User: What chemical problem does this site on a Bacillota lipoyl-binding domain-containing protein pose for an antibody Fv?

Target: MEKKLLMPKLRPEMEKAVLCAWLKEVGDEIKSGEPVYEIETDKVVTQVESSYDGVLKSKLYEEGDTVDVLLPVALVEEKQEAV

Starting Fv: VH: EVQLQQSGAELVKPGASVKLSCKASGYTFTDYLMHWVKQRPGRGLEWIGRINGNGRYIKYNLKFKSKATLTVDKPSSTAYMQLSSLTSEDSAVYYCARQEGGYRASFAYWGQGTTLTVSS VL: QAVVTQESALTTSPGETVTLTCRSSTGAVTEDNYRNWVQEKPRHLFTGLIGGTSNRAPGVPARFSGSLIGNKAALTITGAQTEDEAIYFCALRFGHLYVFGGGTKLTVL

Computed backbone of the complex, before any changes:
Amino acid sequence: MEKKLLMPKLRPEMEKAVLCAWLKEVGDEIKSGEPVYEIETDKVVTQVESSYDGVLKSKLYEEGDTVDVLLPVALVEEKQEAV
Amino acid sequence: EVQLQQSGAELVKPGASVKLSCKASGYTFTDYLMHWVKQRPGRGLEWIGRINGNGRYIKYNLKFKSKATLTVDKPSSTAYMQLSSLTSEDSAVYYCARQEGGYRASFAYWGQGTTLTVSS
Amino acid sequence: QAVVTQESALTTSPGETVTLTCRSSTGAVTEDNYRNWVQEKPRHLFTGLIGGTSNRAPGVPARFSGSLIGNKAALTITGAQTEDEAIYFCALRFGHLYVFGGGTKLTVL
Repeated sequence: MEKKLLMPKLRPEMEKAVLCAWLKEVGDEIKSGEPVYEIETDKVVTQVESSYDGVLKSKLYEEGDTVDVLLPVALVEEKQEAV
Repeated sequence: EVQLQQSGAELVKPGASVKLSCKASGYTFTDYLMHWVKQRPGRGLEWIGRINGNGRYIKYNLKFKSKATLTVDKPSSTAYMQLSSLTSEDSAVYYCARQEGGYRASFAYWGQGTTLTVSS
Repeated sequence: QAVVTQESALTTSPGETVTLTCRSSTGAVTEDNYRNWVQEKPRHLFTGLIGGTSNRAPGVPARFSGSLIGNKAALTITGAQTEDEAIYFCALRFGHLYVFGGGTKLTVL
């Protein structure tokens, strides 16, 4: 099941951030709470963690991109178990 | 309106260096990536590298890593590409192109191109 | 290095629908390839058409659309016009590296 990791809106006035680093590659396994990419706002770097267990399927932006908040930044193929 | 104005044609000798410019207007220069692209007749397009308007996030095609150096001048909103140790293989038209992240368009806006001729 | 392959030439007529394709030597084209379509008109007039999510760049006519068809990226022109006669390049990203296809010369007769 495909899930999206978004550019987080960290503060009410935040409109955009720079994607400054990828911490995972396409095909890597990801656990919930694990950092996937870093963003920069006003020279402050923040790691963005996955909310899902799965595999990084796609990187939608490249390092150096300015991305509006709440747009999808990564696609994760979520693992689903019968429990 | 986004505009990219490139420097004029260059005629240079083998072994020299040249610095090509791309002056940007109509947007906040420091917010966006600028790409550089080479076009030779019959050879299509080759991606050289990219840099953002703060002079950060620099990446090169490995083919060009020892040939091209990308820089910017923030006060003038100008991107530069220096080409070194010129040979006839460097004769081409060179473009700057600005990325538009909102549309994931890496080559959204283009300069008019600069013709470089390396003549023996 | 990956090779990006396009049709060398296609001919269409005004009002027809034509589809240009873009193939990767490394496998199926995906959203991670950040596919881009660019138009070159005479005198080195380059225009970005389609971004990596199949969005048209600002000012691009609605007749241009981008998609994935099978394992390839595709550019479709629905209702081609004579002014669409141009060379169309596909660019795909592999990691941080962009590779352009050889370009498709579209003739509209």

Expert: Its strands and loops mix acidic side chains and lysines with hydrophobic groups. Covering such a surface strips water from charges and backbone groups, which then need new partners. Every structure and binding effect here comes from computation, not experiment. Numbering runs sequentially along each chain, with H: for heavy, L: for light and no prefix for the target. The reference is the best design so far, initially the starting Fv, whose position on the target is uncertain.

User: Is H:Y57→G, in CDR-H2, a predicted improvement over the reference?

Expert: No, it is a step backward. Glycine removes the aromatic side chain and loosens the backbone, but neither design docks reliably, so contacts cannot explain the loss.

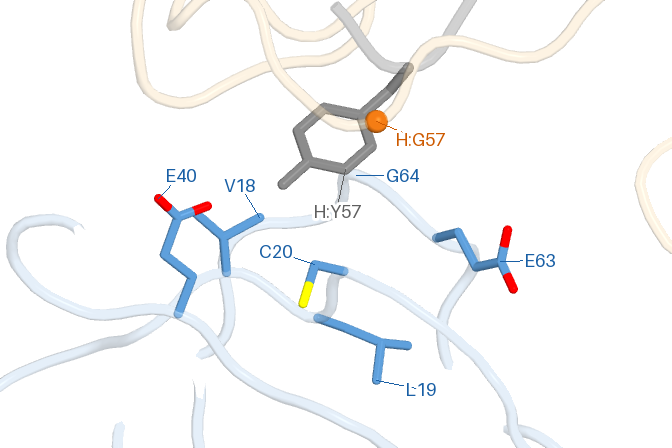
H:Y57→G near V18, C20 and E40, with the old side chain gray, the new residue orange and target residues blue. Only one of the repeated predictions is pictured each time, with dashes for its possible hydrogen bonds; a bond that most other predictions lack is treated as absent in the text.

User: Would H:Y57→D with L:Y98→P, in CDR-L3, be expected to mature affinity?

Expert: No, predicted affinity erodes. The docking remains uncertain. An added acid may suit this acidic surface poorly, and proline constrains a loop, but neither can be singled out.

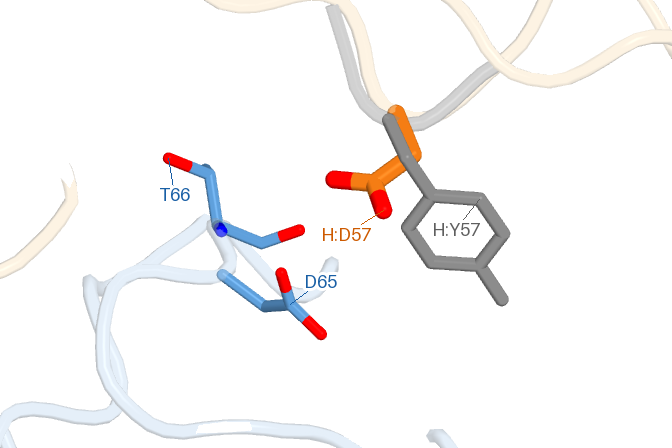
H:Y57→D near D65 and T66, with the old binder laid onto the new pose.

User: Does H:Y103→N, in CDR-H3, weaken the modelled interaction?

Expert: No, the modelled interaction tightens, and this variant becomes the reference. A credible pose emerges, with H:N103 resting against L60. The smaller, polar side chain may let the loop settle where tyrosine does not fit.

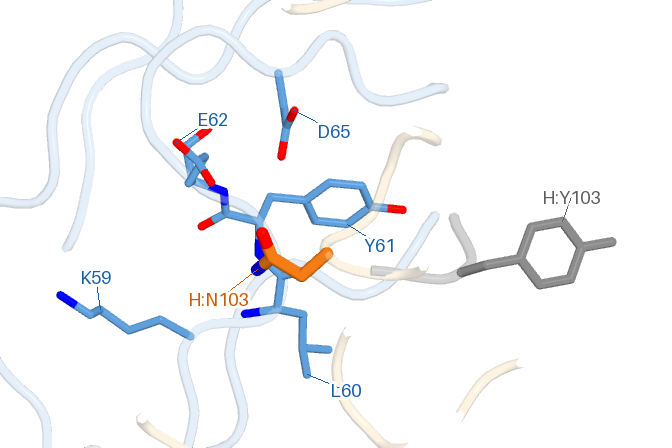
H:Y103→N near K59, L60 and Y61, with the old binder laid onto the new pose.

User: Where does H:D31→S with H:L33→V, both in CDR-H1, land relative to the reference?

Expert: Far below it in the predictions. In the reference, H:D31 forms a salt bridge with K16 and a backbone hydrogen bond to T66, while H:L33 lies against E62 and G64. The variant has no dependable pose. Serine lacks the charge and valine has less reach, so either could contribute.

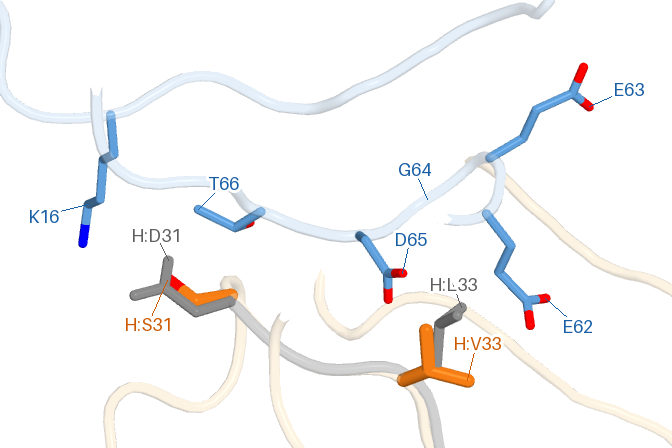
H:D31→S and H:L33→V near K16, E62, G64 and T66, with the variant laid onto the earlier pose.

User: Should H:Y57→R with L:R93→F, in CDR-L3, count as a predicted downgrade?

Expert: Yes, a large one. H:Y57 covers V18, C20, E63 and G64 and hydrogen-bonds to E40, while L:R93 pairs with E62. After the change, the docking becomes uncertain. Putting a charge on a partly hydrophobic patch and removing a partner from an acid are both plausible costs.

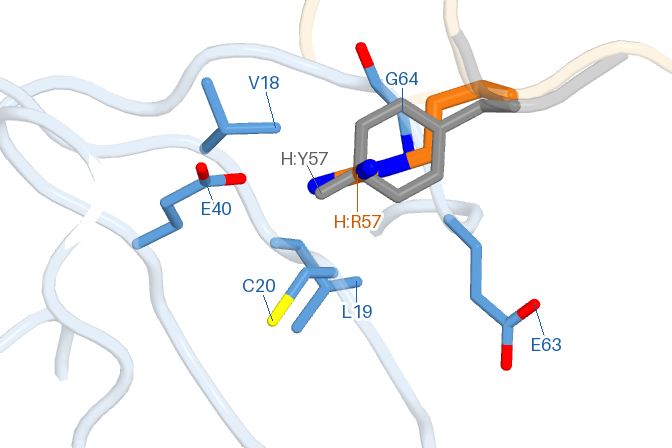
H:Y57→R near V18, C20 and E40, with the variant laid onto the earlier pose.

User: Does H:D31→Y with H:Q99→N, in CDR-H3, improve on the reference?

Expert: No, it is predicted to be a large step backward, again without a trustworthy pose. Tyrosine cannot replace the salt bridge from H:D31 to K16, and asparagine may be too short to keep the hydrogen bond from H:Q99 to D65. Their effects cannot be separated.

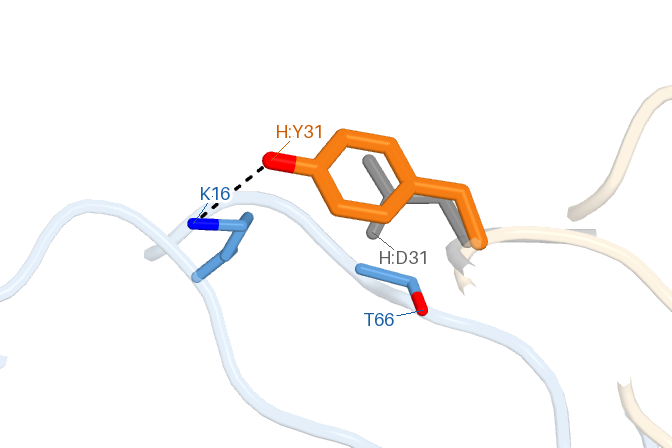
H:D31→Y near K16 and T66.

User: Would H:Q99→R with H:G101→K, both in CDR-H3, be an affinity-maturing change?

Expert: Yes, predicted affinity rises greatly, and this becomes the reference. Position H:99 trades its hydrogen bond to D65 for a salt bridge with E62. Where glycine only grazes Y61, H:K101 lies along Y61 and T66 and hydrogen-bonds to the T66 backbone. H:N103 also gains hydrogen bonds to the backbone of K59 and Y61, although those from H:D31 to T66 and L:Y98 to E62 disappear. Long, positive side chains seem to suit this acidic stretch, with the credit belonging to the pair.

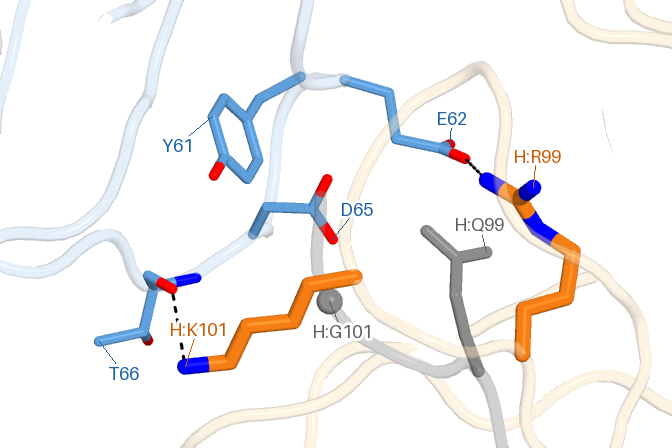
H:G101→K and H:Q99→R near Y61, E62, D65 and T66.

User: Does H:G102→A with H:R104→F, further along that loop, weaken the interaction?

Expert: No, the computed interaction is essentially unaffected, so the reference stays. Alanine sits against Y61, which glycine only brushes, and phenylalanine spreads over K59 through E62 in place of arginine's hydrogen bond to S58. However, H:N103 loses its hydrogen bonds to the K59 and Y61 backbone, and L:D32 comes near the like-charged E25. The added packing and the polar costs may cancel.

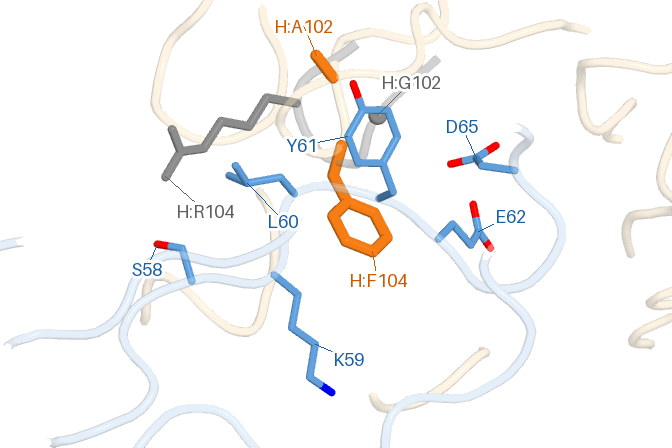
H:R104→F and H:G102→A near S58, K59, L60, Y61 and E62.

User: Where do the predictions put H:D31→E with H:Y57→F?

Expert: Above the reference, which this variant replaces. Glutamate keeps the K16 salt bridge, rests against both K16 and T66, and makes a backbone-to-backbone hydrogen bond with T66. Phenylalanine gives up the hydrogen bond to E40 but still covers V18, C20, E63 and G64. The longer acid may seat CDR-H1 better, and the hydroxyl looks dispensable, though neither substitution is tested alone.

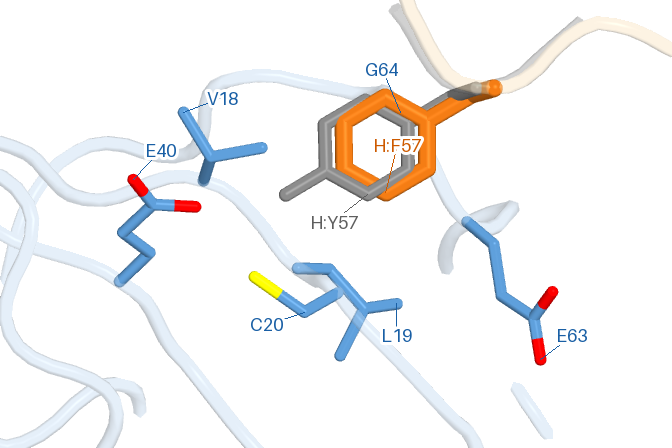
H:Y57→F near V18, C20, E40, E63 and G64.

User: Is H:F57→I a downgrade?

Expert: No, it is predicted to be a lateral move, and H:F57 stays. Isoleucine loses V18 but retains C20, E63 and G64. H:R50 gains a hydrogen bond to the E63 backbone, while H:E31, H:N52 and H:R104 lose theirs to T66, G64 and S58. This suggests that a branched hydrophobic group can serve here about as well as a ring.

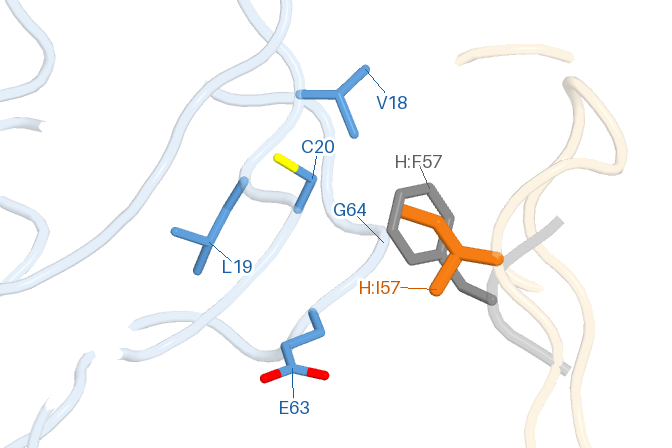
H:F57→I near V18, C20, E63 and G64.

User: Is H:T30→Y, in CDR-H1, with H:F57→W an improvement?

Expert: No, predicted binding slips. Position H:30 only skims T66 with either side chain. Tryptophan keeps phenylalanine's contacts and adds a hydrogen bond to the C20 backbone, so the contacts do not explain the decline. Extra bulk at either position might be responsible.

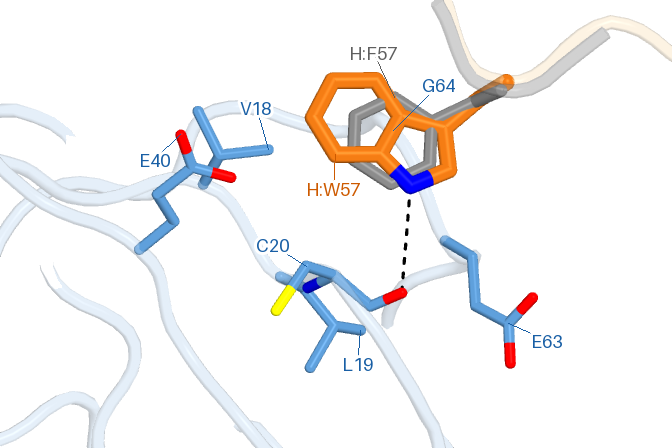
H:F57→W near V18, C20, E63 and G64.

User: Would L:Y98→R be expected to mature affinity?

Expert: No, predicted affinity stays flat, and the reference is unchanged. Arginine turns a glancing contact with E62 into a salt bridge. But E62 already pairs with H:R50, H:R99 and L:R93, so another positive group may only just repay the cost of shedding water and approaching like charges.

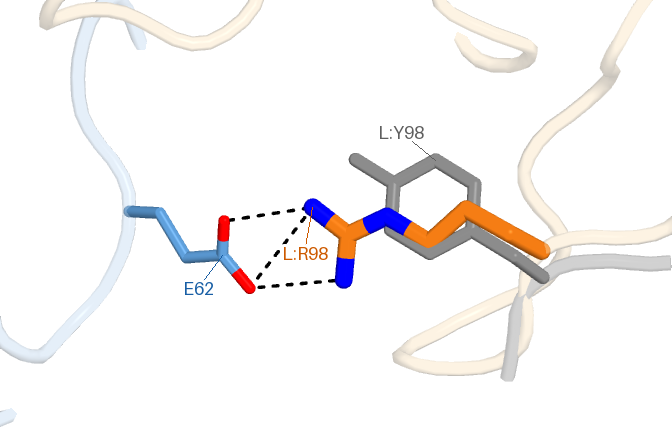
L:Y98→R near E62.

User: Does H:R50→I, in CDR-H2, with L:Y34→T, in CDR-L1, weaken the interaction?

Expert: Yes, it weakens in the model. The salt bridge from H:R50 to E62 goes, as does the faint contact of L:Y34 with K59, and neither replacement engages the target consistently. H:L33 also leaves E62, H:F57 leaves V18, and H:E31 loses its T66 hydrogen bond. New contacts from H:R56 to K43 and L:Y98 to E62 apparently fail to compensate. Either substitution could be responsible.

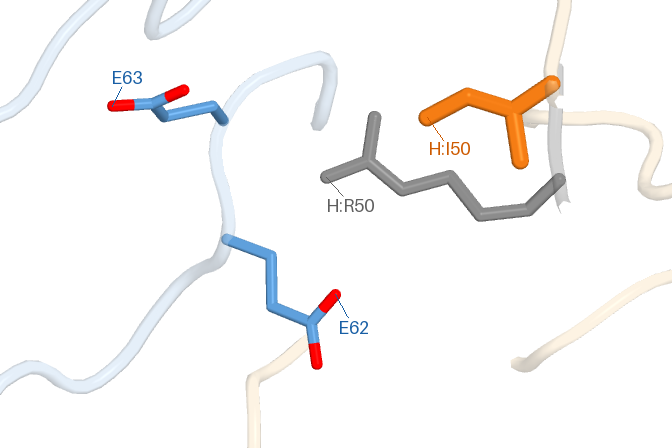
H:R50→I near E62 and E63.

User: Where does L:Y34→F alone land?

Expert: Below the reference in predicted binding. Removing the hydroxyl ends the light touch on K59, and other changes appear in CDR-H3: H:G102 loses its backbone hydrogen bond to D65, and H:N103 loses its hydrogen bond to Y61 and its contact with E62. Although L:Y98 gains a hydrogen bond to E62, the pattern suggests that L:Y34 helps position the heavy-chain loop.

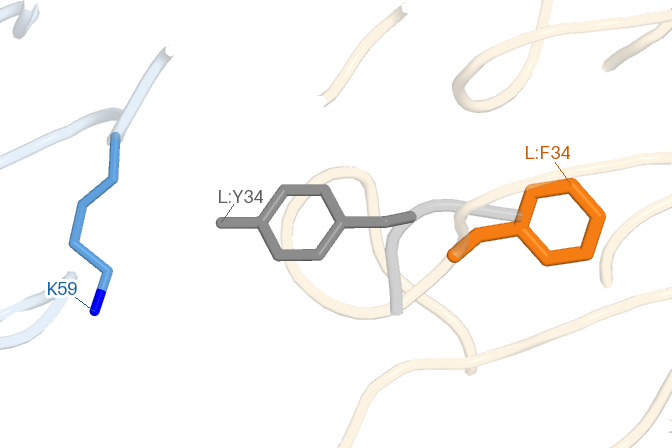
L:Y34→F near K59.

User: Should H:E31→P with H:N103→D be considered a downgrade?

Expert: Yes, a large predicted downgrade. The pose shifts. Proline stays against T66 but loses the K16 salt bridge. Aspartate keeps contact with L60 and a backbone hydrogen bond to Y61, but loses the hydrogen bonds to K59 and L60. H:K101 also lets go of Y61 and the T66 backbone, while H:R99 gains a salt bridge with D65. Aspartate lacks asparagine's side-chain donor and adds negative charge near acids, which may compound the loss at H:31.

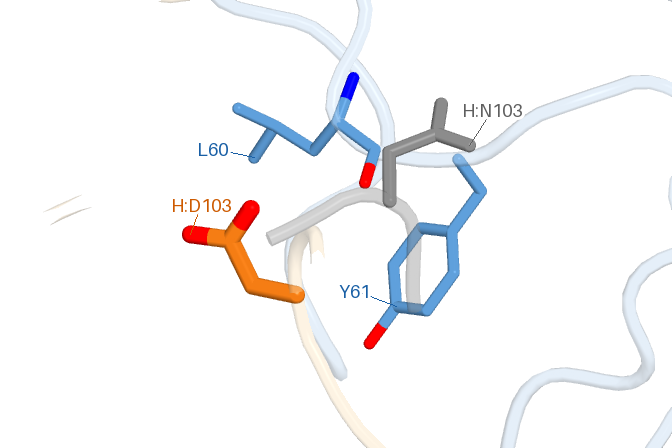
H:N103→D near L60 and Y61, with the old binder laid onto the new pose.

User: Does L:Y34→H improve on the reference?

Expert: No, it is a step backward in the predictions. Histidine loses the marginal K59 contact, which explains little by itself. Since phenylalanine also falls short, neither a ring nor polarity appears sufficient, and tyrosine's particular reach and hydroxyl may matter.

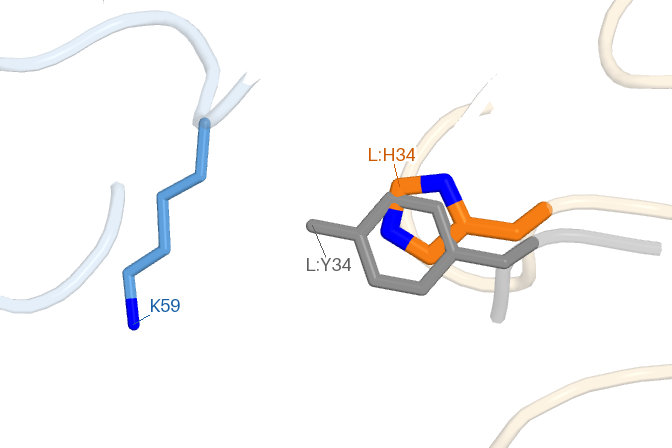
L:Y34→H near K59.

User: Would H:E31→K with H:N103→M mature affinity?

Expert: No, predicted affinity erodes sharply. Lysine still touches K16 and T66, but puts a positive charge beside K16 where there was a salt bridge, and the backbone bond with T66 is lost. Methionine preserves the packing along L60, Y61 and E62 and the backbone bond with L60, but cannot make asparagine's hydrogen bonds to K59 and Y61. Both changes plausibly hurt, in unknown shares.

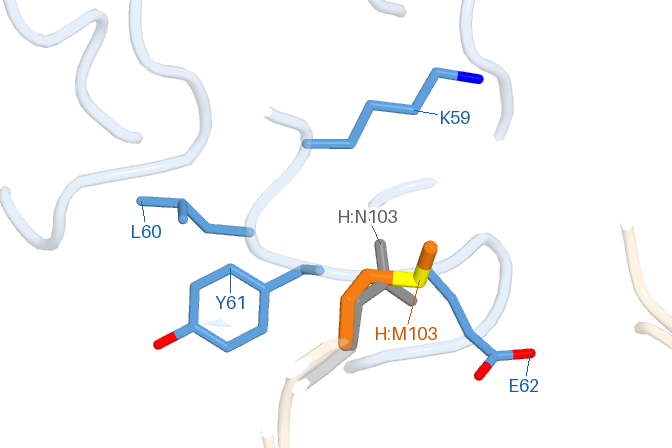
H:N103→M near K59, L60, Y61 and E62.

User: Which design comes out best, and what does this target want from a binder?

Expert: The best carries H:D31→E, H:Y57→F, H:Q99→R, H:G101→K and H:Y103→N. It has a confidently modelled interface and is predicted to bind far better than the start.

Final Fv: VH: EVQLQQSGAELVKPGASVKLSCKASGYTFTEYLMHWVKQRPGRGLEWIGRINGNGRFIKYNLKFKSKATLTVDKPSSTAYMQLSSLTSEDSAVYYCARREKGNRASFAYWGQGTTLTVSS VL: QAVVTQESALTTSPGETVTLTCRSSTGAVTEDNYRNWVQEKPRHLFTGLIGGTSNRAPGVPARFSGSLIGNKAALTITGAQTEDEAIYFCALRFGHLYVFGGGTKLTVL

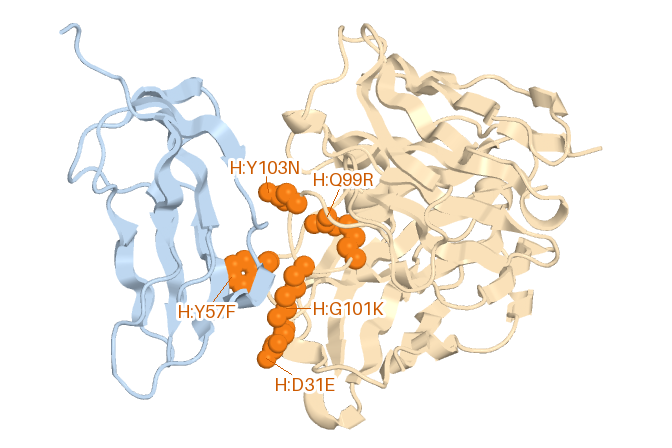
The whole final complex, with the target pale blue, the binder pale orange and side chains that differ from the start as orange spheres.

The predictions favor charges matched to their local partners: H:R50, H:R99 and L:R93 around E62, H:R56 against E40, and an acid at H:31 facing K16. Every variant that removes that acid fares far worse, though each also carries another substitution. A further arginine at L:98 brings no gain.

They also favor hydrogen bonds to the target's backbone, from H:N103 to K59 and Y61, H:N52 to G64, and H:K101 to T66. Asparagine at H:103 is the only substitution shown to help on its own. For packing, the preferred design has H:L33 against E62 and G64 and a medium-sized hydrophobic side chain at H:57, with phenylalanine and isoleucine about equal near C20. Tyrosine is favored at L:34 despite its minimal direct contact.

The predictions argue against glycine at H:57, against replacing L:Y34 and, less conclusively, against charge or extra bulk at H:57, a positive charge facing K16, and trading away the amide at H:103.